The starting design is an antibody Fv set against an HNH domain-containing protein.

Target: MHKCSRCGEEDPCKFYGHKKTICGKCHNEYTMNLGRQKRQYAVDKLGGKCINCGFDKWIVSLDIHHLDPKIKDSKFAQMRGWSLQRIDNEIKNCVLLCRNCHAAVHAGLLELP

Starting design: VH: EVKLDETGGGLVQPGRPMKLSCVASGFDVDENITNWVRQSPEKGLEWVAQIEGAPDDPETYYSDSVKGRFTISRDDSKSSVYLQMNNLRVEDMGIYYCTGDENYNSYWGQGTSVTVSS VL: DVVMTQTPLSLPVSLGDQASISCRSSQSLDERYPNFLPRWYLQKPGQSPKVLIYKTSERASGVPDRFSGSGSGTDFTLKISRVEAEDLGVYFCSQELHTPPTFGGGTKLEIK

Here is the predicted structure of the unmutated complex.
Amino acid sequence: MHKCSRCGEEDPCKFYGHKKTICGKCHNEYTMNLGRQKRQYAVDKLGGKCINCGFDKWIVSLDIHHLDPKIKDSKFAQMRGWSLQRIDNEIKNCVLLCRNCHAAVHAGLLELP
Amino acid sequence: EVKLDETGGGLVQPGRPMKLSCVASGFDVDENITNWVRQSPEKGLEWVAQIEGAPDDPETYYSDSVKGRFTISRDDSKSSVYLQMNNLRVEDMGIYYCTGDENYNSYWGQGTSVTVSS
Amino acid sequence: DVVMTQTPLSLPVSLGDQASISCRSSQSLDERYPNFLPRWYLQKPGQSPKVLIYKTSERASGVPDRFSGSGSGTDFTLKISRVEAEDLGVYFCSQELHTPPTFGGGTKLEIK
């Protein structure tokens, strides 16, 4: 018997795999929210602002920039699934740059301190 | 229904190895983080080890008290997580739980007892 | 490591009483990461811990509304409005925001 404990959904077609107590919609909302929280965590641990210009108004405009791309974890785009410990280890090689400064660094117009 | 079922505990002499198993049903070990947590009267609940839910080459992490002695691993075809415990010490004794989180739930097995005594 | 200090260690009650259990963390636990805010567990005799409260104040599925959680920063509280016999056991708080995850030492809720 399928019934989502969060929204009450009972249609078996709305559930992933063998899950019967959390529907696909509620599962997706949980994982998206968790991913946003993990990104917020990484940004805050890196100081919460662009290291070059100090921009801190919107998290969406701050990029996590790897100082040495050779040691960048190839699965970094999948950070939503990582433990906080893995995130802590990865960001030791990172700084925050706002999108403008990040673009300037990549264009060779700005050198990091 | 999610179930985590630990086996492999028992009596072991100090310095000897032991391997614990956790069989998961209704919980995807290759998508979610799985932990070992132990409980003793002296230390209460203590996190021991973690394996990430990545399908390939998951990262593993260990408490300082077990680093270099314990190895957590996973066999996805059997939906199982293992804890290889080498060079066991008296302070390692306790009830070992397999745990995992999904969708605001914290799932715990029934535990398997590890007794370290000469 | 973040220390989670529970008080009291033992809480004798009569059935029907209100009960209040405190958990204090050695470091602030930030509300910006709700999924990593403290949880509360009940461990009944001979059983494994079961989650009661997550995100500081949200009841897990199937948990009666006589259980409530509150708090922020370093101070967190679990309240039981009217203790029933099935509520007896050991209560634990936990944090997972700061590595490694840590648990409180437990509070035994027992009959006077």

Heavy and light chain residues carry the prefixes H: and L:, target residues have none, and numbering runs sequentially along each chain. CDR-H3 sits by K19, I22, H27 and Y30, CDR-H2 meets S83 and R86, and CDR-L1 lies along the helix from L34 to D44. Plausible as they may look, all structures and binding effects here are computed, not measured.

Does predicted binding drop with H:N103D, where the CDR-H3 asparagine packs on I22 and Y30 and hydrogen-bonds to H27? No, it rises, and this mutant becomes the working design. The aspartate keeps the H27 bond and adds a salt bridge to K19 and a backbone hydrogen bond to Y30. A similar shape with a negative charge probably suits the nearby lysine.

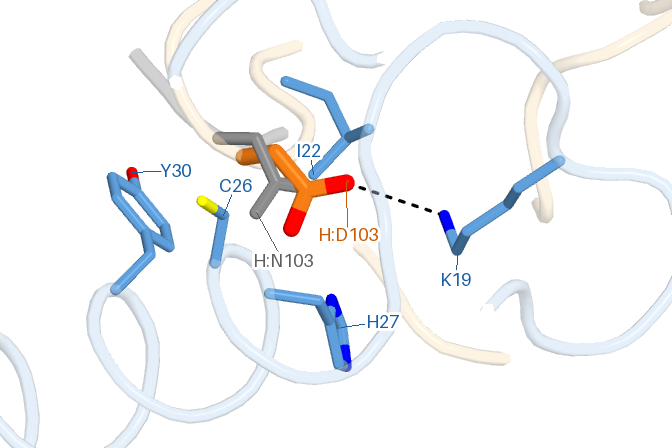
H:N103D beside K19, I22, H27 and Y30, with the old side chain gray, the new one orange and target residues blue. These views use one predicted model apiece and draw its polar contacts as dashes; a bond that most other predictions lack is treated as absent in the text.

How does L:F36V compare with the working design, whose CDR-L1 phenylalanine rests on L34, K38 and L84? It is predicted to bind more weakly and is dropped. Valine makes no lasting contact and the pose shifts, suggesting it is too short to reach this greasy patch.

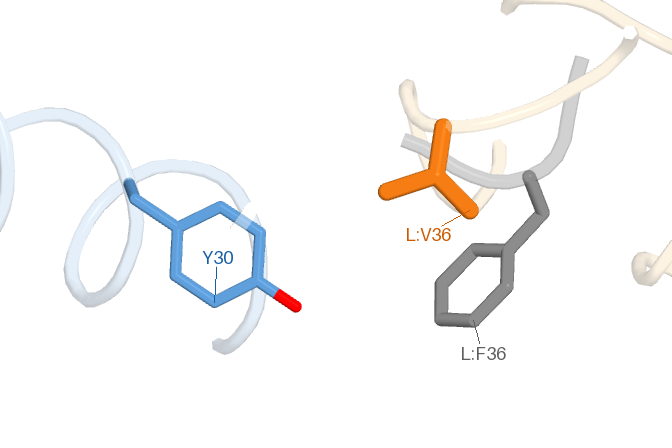
L:F36V near Y30, with the old binder laid onto the new pose.

Would you expect H:E59Q with H:Y104F to help? H:E59 in CDR-H2 leans on R86, while H:Y104 in CDR-H3 packs on R6, I22, C26 and Y30 and hydrogen-bonds to the C26 backbone. Modelled binding seems unaffected, so neither mutation is kept. Both replacements preserve the packing, and the lost hydroxyl bond appears dispensable in this pairing.

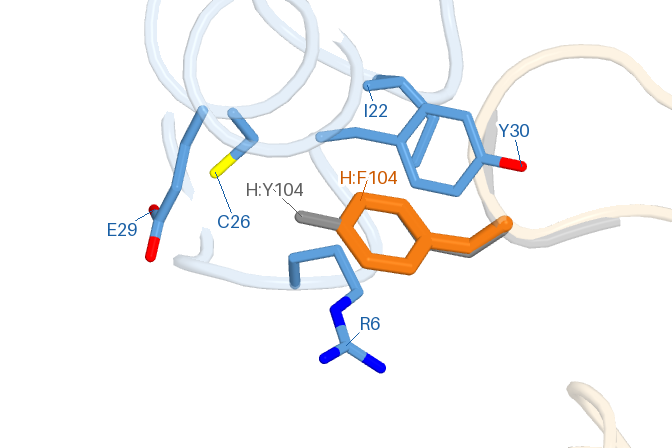
H:Y104F with R6, I22, C26, E29 and Y30.

Does binding fall with H:F27L, H:I33T, H:Y104F and L:F36L together? In CDR-H1, H:F27 has no regular contact and H:I33 touches S83, while the other two rings pack as just described. Yes, predicted binding falls, and the set is discarded. H:T33 loses S83, H:F104 keeps only R6 and Y30, and L:L36 loses K38. Thinner packing is a likely cause, though no single mutation can be blamed.

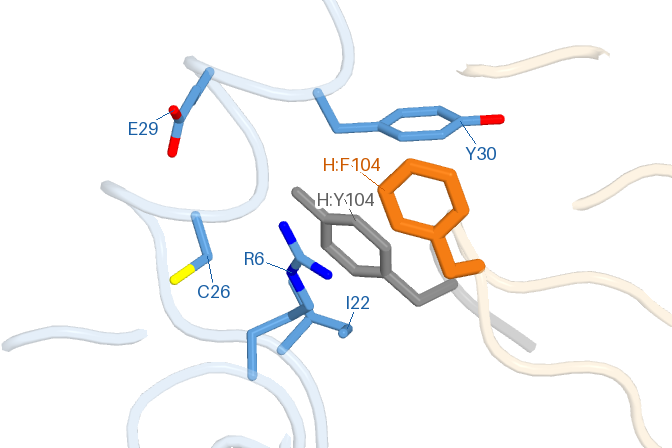
H:Y104F with R6, I22, C26, E29 and Y30.

How does L:H98V fare, replacing a CDR-L3 histidine that makes no consistent contact? It is computed to bind much like the working design, which stays. Valine does not engage the target either, which probably explains the indifference.

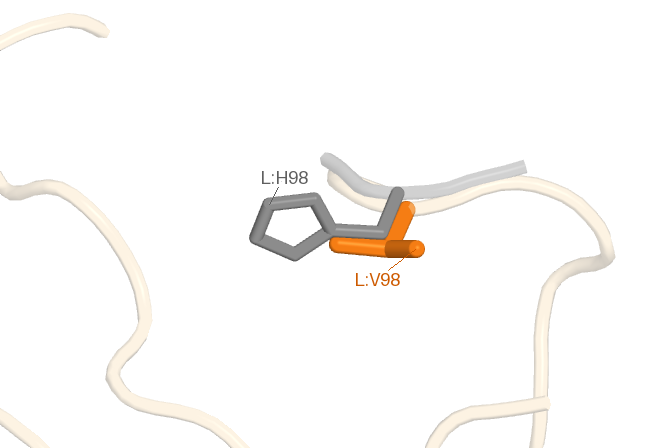
L:H98V, with no target residue close enough to draw.

Should H:E102W with L:P34K help, given that the CDR-H3 glutamate pairs with K19 and the CDR-L1 proline rests on Q37? No, the pair is predicted to hinder binding badly and is dropped. Tryptophan packs on I22 and Y30, the lysine finds no partner, and the pose moves. Losing the salt bridge, the proline's rigidity or both could be responsible.

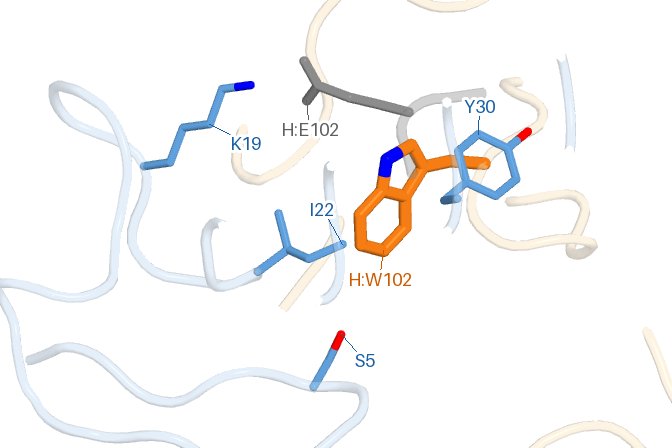
H:E102W with S5, K19, I22 and Y30.

Is binding reduced by L:R32K, at the CDR-L1 arginine that forms a salt bridge with D44? No, the prediction stays level, and arginine remains. Lysine keeps the bridge and packs on Q40 and D44, so either positive side chain seems to serve.

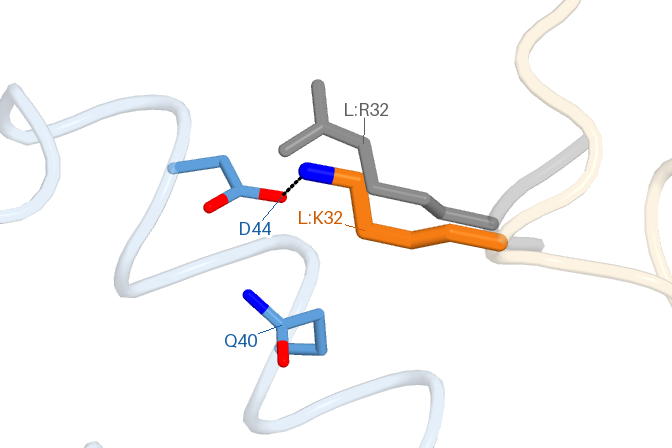
L:R32K with Q40 and D44.

What about H:F27L and L:F36L alone, changing one phenylalanine without steady contacts and another on L34, K38 and L84? Predicted binding is far weaker, and both are rejected. H:L27 still makes no contact, and L:L36 holds only L84. Lost packing again seems likely to matter, but the contacts don't explain why this pair fares worse than the four-mutation set containing it.

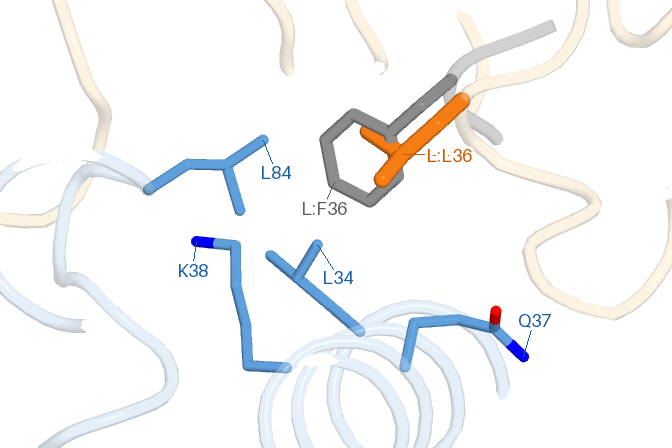
L:F36L with L34, Q37, K38 and L84.

Would you expect a gain from H:N105E with L:D30S, when the CDR-H3 asparagine only grazes I22 and the CDR-L1 aspartate has no steady partner? Yes, modelled binding improves, and both join the working design. H:E105 merely brushes S5, L:S30 stays uninvolved, and L:R32 gains packing on Q40. Removing a negative charge near D44 might help, but the contacts offer little explanation.

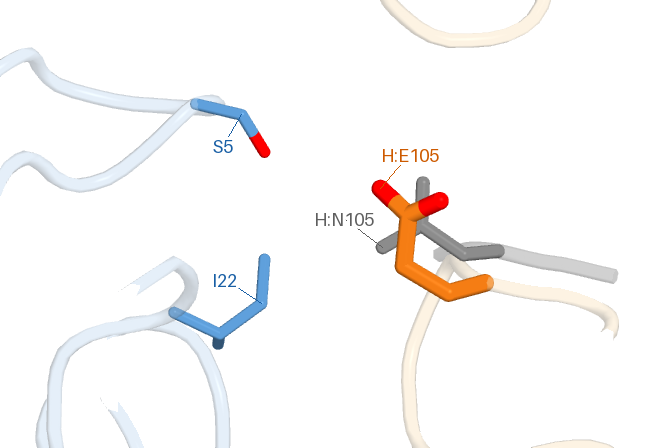
H:N105E with S5 and I22.

Does binding suffer with L:Y33L, L:P34S, L:F36W and L:E96F? L:Y33 packs on Q40 and Y41 and hydrogen-bonds to D44, L:P34 meets Q37, L:F36 covers its greasy patch, and L:E96 in CDR-L3 skims L84. Yes, predicted binding drops sharply, and none is kept. Serine hydrogen-bonds to Q37, tryptophan adds packing there and L:F96 still skims L84, but leucine loses the D44 bond. That loss or an altered loop shape may outweigh the additions.

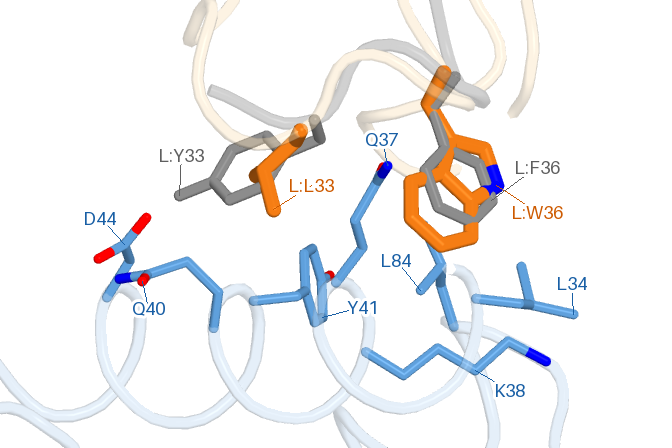
L:F36W and L:Y33L along the L34 to D44 helix, with L84.

How does H:E102Y with L:Y33W compare, replacing partners of K19 and of Q40, Y41 and D44? The mutant is predicted to bind far more weakly and is set aside. L:W33 retains the tyrosine's contacts, while H:Y102 trades the salt bridge for H27 and Y30, and the pose shifts. Both mutants with an aromatic at H:102 move this way, hinting that bulk fits poorly, though neither isolates it.

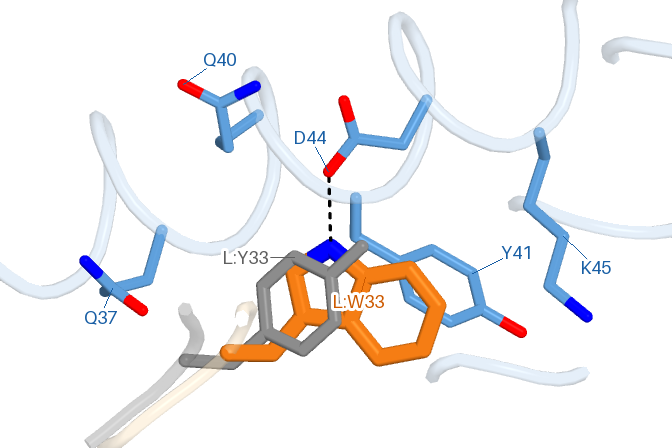
L:Y33W with Q37, Q40, Y41, D44 and K45.

Might H:E105A with L:R32L help, where the glutamate brushes S5 and the arginine holds Q40 and D44? No, computed binding weakens, and the working design stands. Alanine makes no contact, leucine cannot form the D44 salt bridge, and H:D103 loses its bridge to K19. The missing charge pairs are plausible causes.

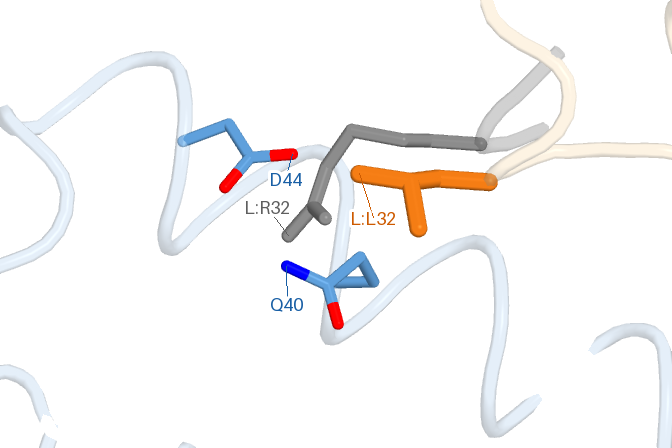
L:R32L with Q40 and D44.

Does binding decline with H:F27L, H:D103S, L:R32S and L:L97Y? H:F27 has no regular contact, H:D103 grips K19, I22, H27 and Y30, L:R32 pairs with D44, and L:L97 in CDR-L3 packs on Y41. Yes, the predicted decline is large, and all are dropped. H:S103 keeps only Y30 and L:S32 just grazes Q40. L:Y97 adds K45, apparently too little to offset two lost salt bridges.

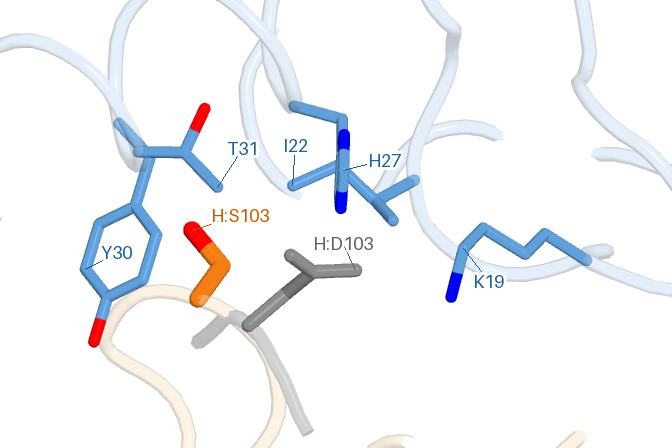
H:D103S with K19, I22, H27, Y30 and T31.

How does H:E102G with H:D103P do, replacing both CDR-H3 acids that pair with K19? It is modelled as a weaker binder and is not kept. Glycine hardly reaches Y30, and proline packs on I22 and Y30 without the hydrogen bonds. H:E31 picks up K19, but seemingly cannot compensate.

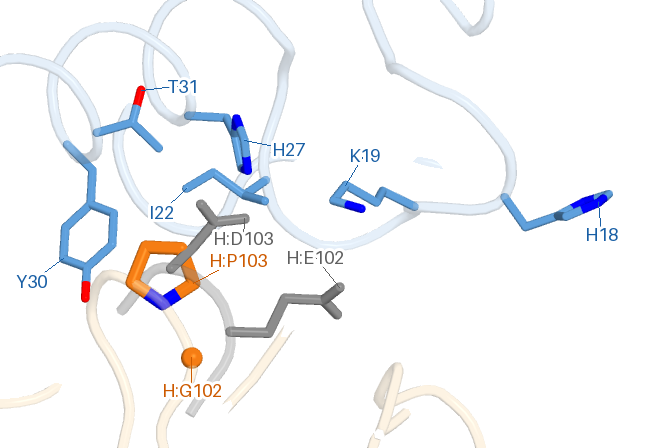
H:D103P and H:E102G with H18, K19, I22, H27, Y30 and T31.

Would you expect H:I33A, L:L29F, L:E96N and L:T99S to help? H:I33 touches S83, L:L29 in CDR-L1 has no steady contact, L:E96 skims L84, and L:T99 in CDR-L3 rests on Q85. Yes, predicted binding improves, and all four are carried forward. Alanine gives up S83, L:F29 makes no contact, and the other two touch what their predecessors did. The contacts don't account for the gain.

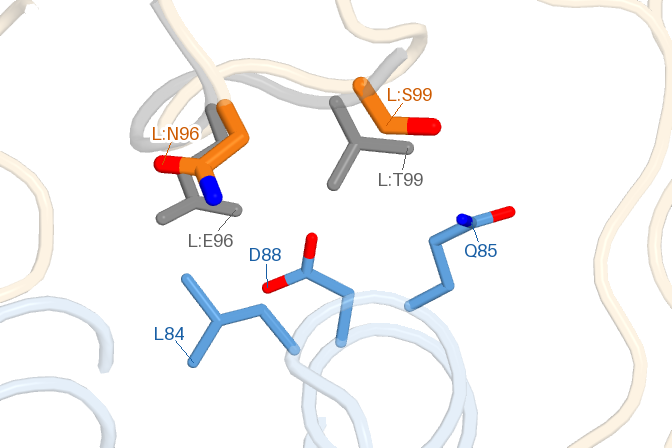
L:T99S and L:E96N with L84, Q85 and D88.

That mutant is the best overall, with a confidently modelled interface and far better predicted binding than the start. It carries H:I33A, H:N103D, H:N105E, L:L29F, L:D30S, L:E96N and L:T99S.

Final design: VH: EVKLDETGGGLVQPGRPMKLSCVASGFDVDENATNWVRQSPEKGLEWVAQIEGAPDDPETYYSDSVKGRFTISRDDSKSSVYLQMNNLRVEDMGIYYCTGDEDYESYWGQGTSVTVSS VL: DVVMTQTPLSLPVSLGDQASISCRSSQSFSERYPNFLPRWYLQKPGQSPKVLIYKTSERASGVPDRFSGSGSGTDFTLKISRVEAEDLGVYFCSQNLHSPPTFGGGTKLEIK

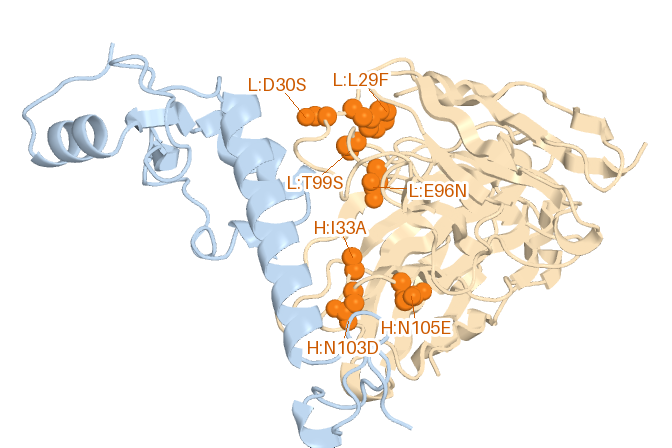
The final complex, target pale blue and binder pale orange, with side chains changed from the start as orange spheres.

For this target, the predictions favor acids facing K19, with aspartate at H:103 the clearest case and glutamate beside it at H:102. They favor arginine or lysine at L:32 opposite D44, phenylalanine at L:36 over L34, K38 and L84, and an aromatic ring at H:104 against R6, I22 and Y30. Tyrosine at L:33 and proline at L:34 are best retained, though they were only changed alongside other mutations. H:E52, bonding to S83 and R86, and L:N35, bonding to Q37, also carry the modelled interface but go untested. The predictions argue against shrinking L:F36 and against trading salt bridges for bulky or uncharged side chains.